# Designing a nanobody against a winged helix-turn-helix regulator

This site on a winged helix-turn-helix transcriptional regulator from a Methanomassiliicoccales archaeon poses a mixed chemical problem. Its helices and loops place lysines, arginines and amides beside tyrosine rings, so a binder must accommodate charge while covering nonpolar surface. Every structure and outcome described here is computed, not measured.

Target sequence: MRGVERNRIAVFLIDPVVLYILAATSKRCLTVSEIAPVVNLPAATCYKLIYQMDKLGLVAFCGNGRNNGRGKAAAYTSVLKEMHLEMKNSVIVLRVTWKNGTSDEFRKDLVPQTAEKVTYGTMGVMPSEADAASE

Starting nanobody (VHH): QVQLQESGGGLVQSGGSLRLSCAASRNISSLFAVGWYRQAPGNQRELVASILDDDTTYYVDSVKGRFTISRDIAENTVYLQMNSLNPEDTAVYYCKGEEILDDEKYEYWGKGTQVTVSS

Predicted structure:
Amino acid sequence: MRGVERNRIAVFLIDPVVLYILAATSKRCLTVSEIAPVVNLPAATCYKLIYQMDKLGLVAFCGNGRNNGRGKAAAYTSVLKEMHLEMKNSVIVLRVTWKNGTSDEFRKDLVPQTAEKVTYGTMGVMPSEADAASE
Amino acid sequence: QVQLQESGGGLVQSGGSLRLSCAASRNISSLFAVGWYRQAPGNQRELVASILDDDTTYYVDSVKGRFTISRDIAENTVYLQMNSLNPEDTAVYYCKGEEILDDEKYEYWGKGTQVTVSS
């Protein structure tokens, strides 16, 4: 999951719905049908989101849930132990601790630096602009 | 209720290429995920690659850069292009489709196709 998957993981970890799922499954092993109403999602949406979270390693299979068909009621639990989100100016820093004891840090500058503008001071006169939009 | 039929397996020398096909009996756009799994003797069946209905893909680390999953909705088929094969890729490869109907997830499996990579 290294490389390109790190960007996907960071994007998921700042999604409020994903965080809600991680919270709901932090100490419980739940099927998708049990998660969906807790996070107020349609079942199909929840299945697809859990599928993606599982492939990204954010939740883990922890057994089969209710008896509505063997192997069709897979249950999942969060692999996240602790998360810290910090925003300082334009930079987001996300620090995560996983239940296996390892940690990761994700960092993104949301706003590229702009060139400094030069001000003309208090002269009061500036060059006029011509509107040449029409041909 | 979806039938999946794999094809394209066979014997290939190390370093060679194969393309697996998984033909579906119904429109594959109704499957939210289609995946290729493999099972070598004495091992558990494990994911190789999957593709979602929005064409998002996932790969196990051991095949990244060598294998490519794709789909053709018009031909109702999912492909696994396998390049730079080595003997550790030897396994039966299965196609799995996943569908949501009436808030229930259904899984469909093909019968598998053998891939054998000789040294």

Numbering is sequential along each chain, not an antibody scheme. Each step mutates the baseline, the best design so far, and is compared with it.

## 1. F32V

F32V in CDR1 ranks far worse. The phenylalanine lies against target K48 and Y51, whereas the valine variant has no reliable pose. Valine is probably too short to replace the ring's broad packing surface.

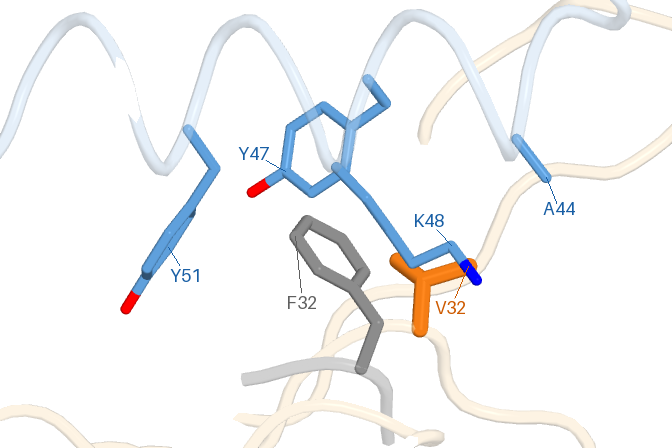
F32V near target Y47, K48 and Y51, with the old side chain gray, the new one orange and target residues blue. The close-ups each come from a single predicted structure, whose polar contacts are dashed; some don't hold up in repeat predictions, and the text doesn't count them.

## 2. A33M, Y58F and E104I

With A33M, Y58F and E104I together, the modelled interface deteriorates. M33 still meets target Y51. F58 keeps the tyrosine's packing and adds target R8, but loses the hydrogen bond to target Q52. I104 gives up a hydrogen bond to target N68 and finds no stable partner. The lost polar contacts may matter, but no mutation can be singled out.

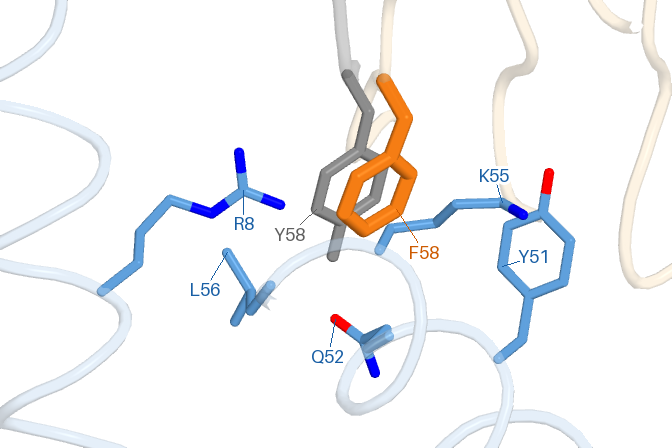
Y58F among target R8, Y51, Q52, K55 and L56.

## 3. F32W, Y58W and I100L

Combining F32W, Y58W and I100L is predicted to be strongly deleterious. The original residues all pack against the target helix running from A44 to L56, and the variant cannot be placed with confidence. Two bulkier rings could crowd this surface, though the individual effects are unknown.

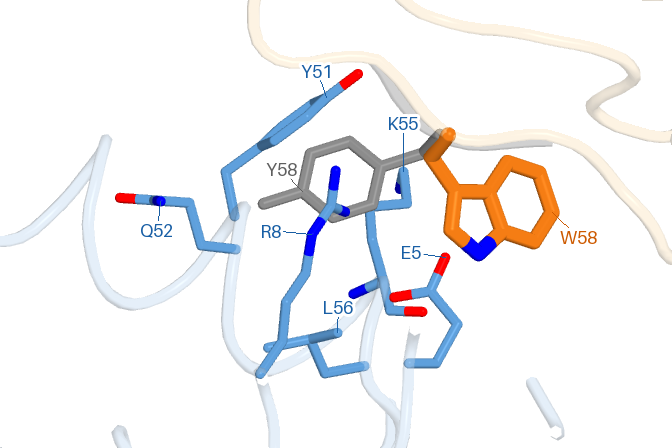
Y58W laid onto the earlier design's pose, near target Y51, Q52, K55 and L56.

## 4. E98W

E98W in CDR3 is far inferior by the score. The glutamate rests against target Y51, and no dependable pose emerges with tryptophan. A rigid indole may not fit where a flexible side chain does.

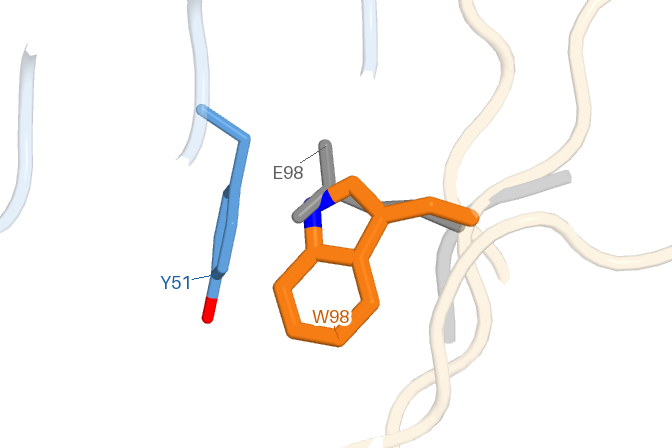
E98W beside target Y51.

## 5. A33V

A33V in CDR1 ranks better. Both residues touch target Y51, so valine's extra methyl groups plausibly fill the space beside the ring more snugly. V33 joins the baseline.

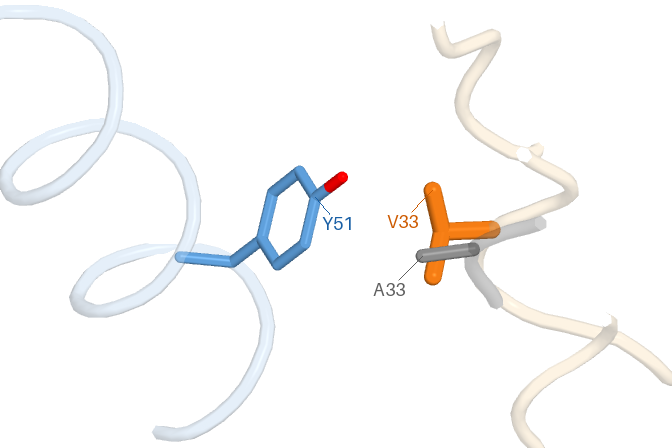
A33V beside target Y51.

## 6. Y58N

Y58N in CDR2 is predicted to be deleterious. Tyrosine hydrogen-bonds to target Q52 and covers Q52, K55 and L56. Asparagine bonds to target R8 instead and packs only against K55. The new bond apparently does not repay the lost nonpolar surface, and Y58 stays.

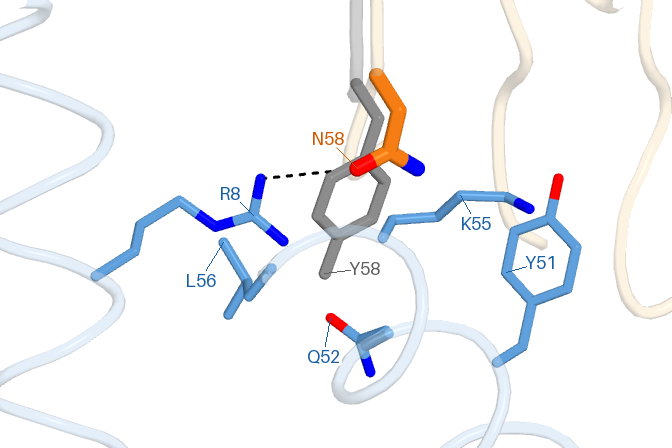
Y58N with target R8, Q52, K55 and L56.

## 7. I100V

The mutation I100V in CDR3 improves the modelled interface and is carried forward. Valine meets target A44 and Y47 just as isoleucine does. The smaller side chain may fit more easily, but the contacts alone do not explain the gain.

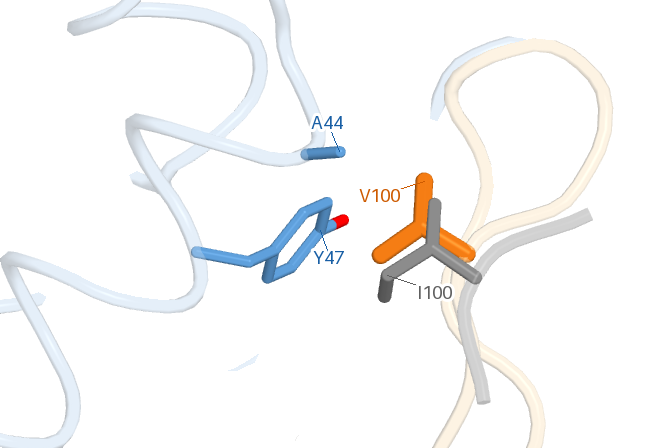
I100V next to target A44 and Y47.

## 8. E104Y

E104Y in CDR3 is predicted to be neutral. In the current baseline, the glutamate forms a salt bridge with target R70. Tyrosine instead packs against target N67 and R70 and hydrogen-bonds to the R70 backbone. The exchange seems roughly even, and E104 remains.

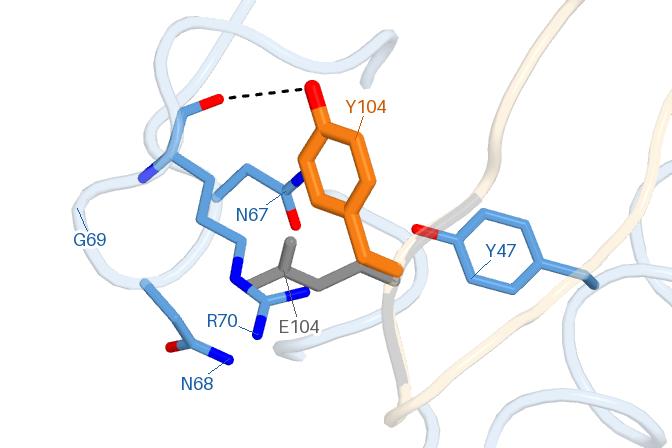
E104Y near target N67, N68 and R70.

## 9. D55G, Y58L and E104Y

The combination of D55G, Y58L and E104Y is superior by the score, and all three enter the baseline. Binder position 55 makes no steady contact before or after. L58 gives up the hydrogen bond to target Q52 and the contact with L56, and packs against target E5, Q52 and K55. Y104 trades the R70 salt bridge for packing on target N67, N68, K72 and A73.

The pose also shifts. In the framework, binder Y37 gains a hydrogen bond to target K55, and binder L47 reaches target V4. Binder D54 goes from a salt bridge to packing with target K48, while binder V100 and D103 leave target A44 and A43. This step alone cannot divide the credit.

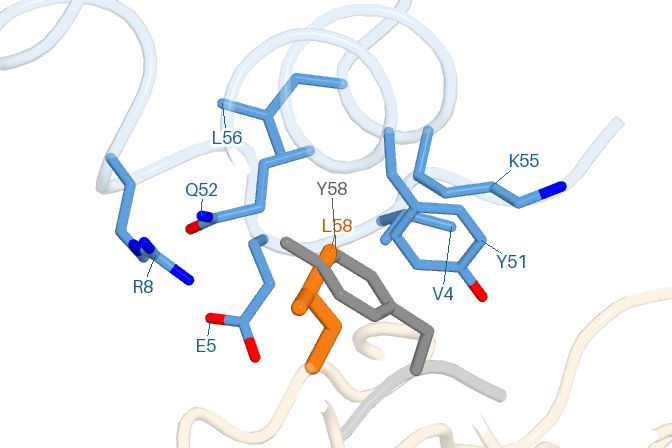
Y58L with target V4, E5, Q52, K55 and L56.

## 10. Y59D

Y59D in CDR2 ranks much worse. Y59 hydrogen-bonds through its backbone to target E5, whereas D59 has no lasting contact. Binder Y37, L47 and L58 also lose their contacts with target K55, V4 and E5, respectively. A carboxylate near E5 may be repelled, or the ring may be needed to hold the backbone in position.

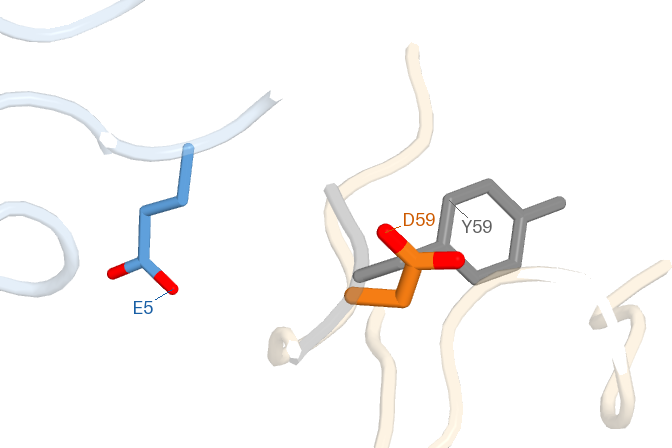
Y59D beside target E5.

## 11. L58Y

Reverting with L58Y is inferior by the score. Tyrosine regains target L56 but loses E5, and the pose shifts. The contacts that binder D54, V100 and D103 lost in step 9 return, while those gained by Y37 and L47 disappear. This isolates a benefit of L58, which is retained. Its smaller size probably lets the framework settle against the target's N-terminal segment.

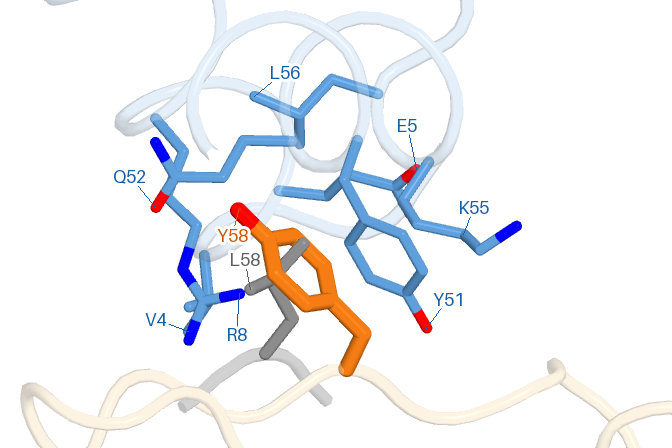
L58Y with target V4, E5, Q52, K55 and L56.

## 12. V33G, Y59Q and Y106R

V33G, Y59Q and Y106R together rank far worse, with no trustworthy pose. In the baseline, V33 touches target Y51 and Y59 bonds to target E5, while Y106 hydrogen-bonds to target N68 and packs against R70 and G71. Glycine removes packing, and arginine brings positive charge to an already basic loop, but any of the three could be responsible.

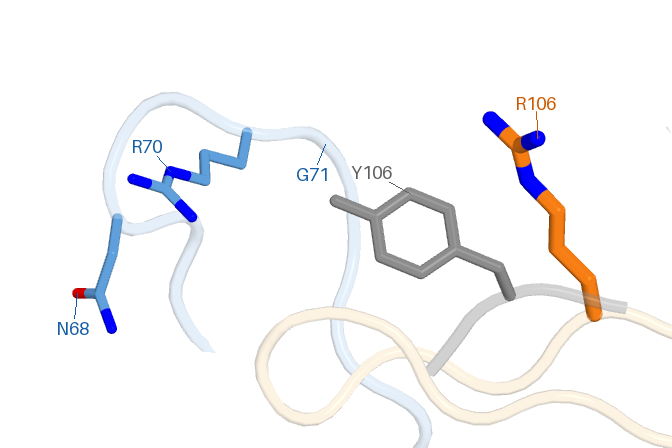
Y106R near target N68, R70 and G71.

## 13. L52V

With L52V in CDR2, the modelled interface deteriorates sharply. Valine still touches target K48 and Y51, but the pose moves. Binder L47 loses target V4, binder L58 loses target E5 and Q52, and binder K64 approaches the like-charged target R8. A restored salt bridge between binder D54 and target K48 does not compensate. Leucine's reach seems to set the binder's orientation.

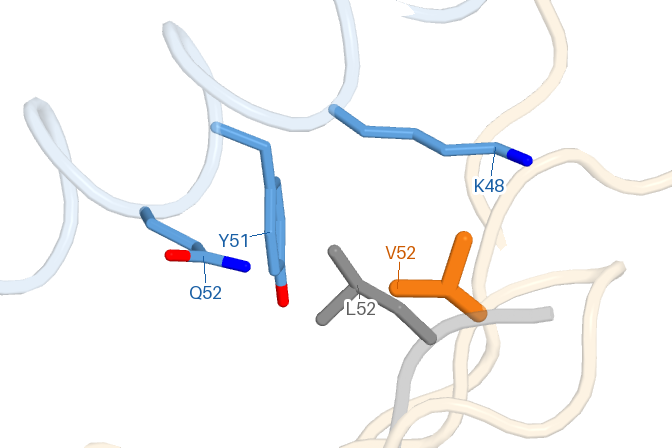
L52V with target K48, Y51 and Q52.

## 14. T57Q

T57Q in CDR2 is predicted to be highly deleterious. Both residues only graze target E5 and R8, so direct contacts do not explain this. However, binder L47 and V60 lose target V4, and L58 loses target E5. The β-branched threonine may support the local backbone shape.

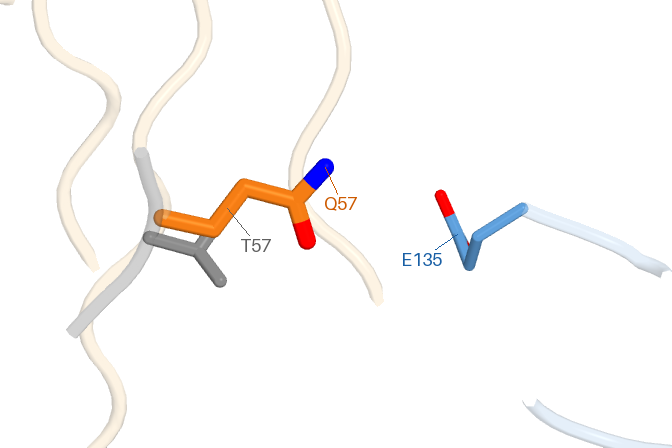
T57Q shown with target E135.

## 15. V33A, L58Y and Y104E

The triple reversion V33A, L58Y and Y104E ranks far worse. A33 still meets target Y51, Y58 recovers its hydrogen bond to target Q52 but loses E5, and E104 merely brushes target Y47, N67 and R70. The pose shifts, and binder Y37, L47 and S50 lose contacts. The drop exceeds that of step 11, suggesting that V33, Y104 or both also contribute.

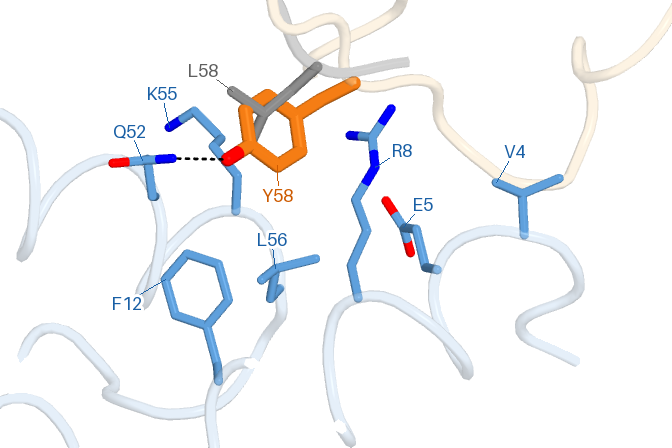
L58Y near target V4, E5, Q52, K55 and L56.

## The resulting design

The best design comes from step 9 and carries A33V, D55G, Y58L, I100V and E104Y. It ranks far better than the start, with a confidently predicted interface.

Final sequence: QVQLQESGGGLVQSGGSLRLSCAASRNISSLFVVGWYRQAPGNQRELVASILDDGTTLYVDSVKGRFTISRDIAENTVYLQMNSLNPEDTAVYYCKGEEVLDDYKYEYWGKGTQVTVSS

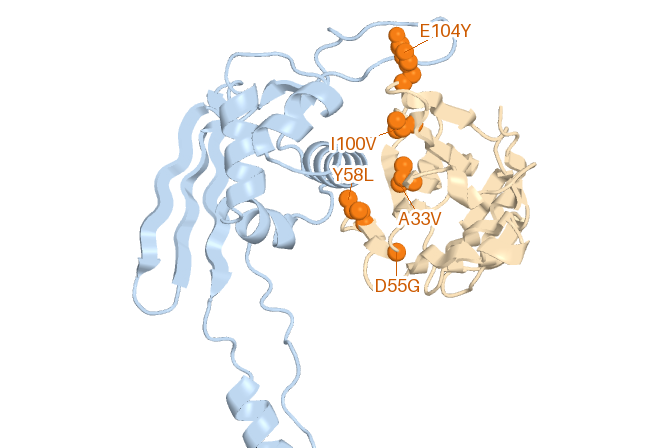
The final complex, with the target pale blue, the binder pale orange and side chains that differ from the start as orange spheres.

## What this target wants

The predictions favor closely fitted nonpolar packing on the target helix bearing Y47, K48 and Y51. On the binder, that means phenylalanine at 32, valine at 33 and 100, and leucine at 52, with S50 hydrogen-bonding to target Y51 and D53 pairing with target K48.

They also favor engaging the target's N-terminal segment. Leucine at binder position 58, with T57 and Y59 retained, supports a pose in which binder L47 and V60 cover target V4, and binder E46 and K64 form salt bridges with target R2 and E5. On the target loop from N67 to A73, binder tyrosines 104 and 106 supply packing, although Y104 alone is neutral in the earlier pose.

The changes to avoid are shortening binder F32 or L52, or placing tryptophan at 98, glutamine at 57 or aspartate at 59. An extra hydrogen bond or salt bridge is not favored when it comes at the cost of this overall fit.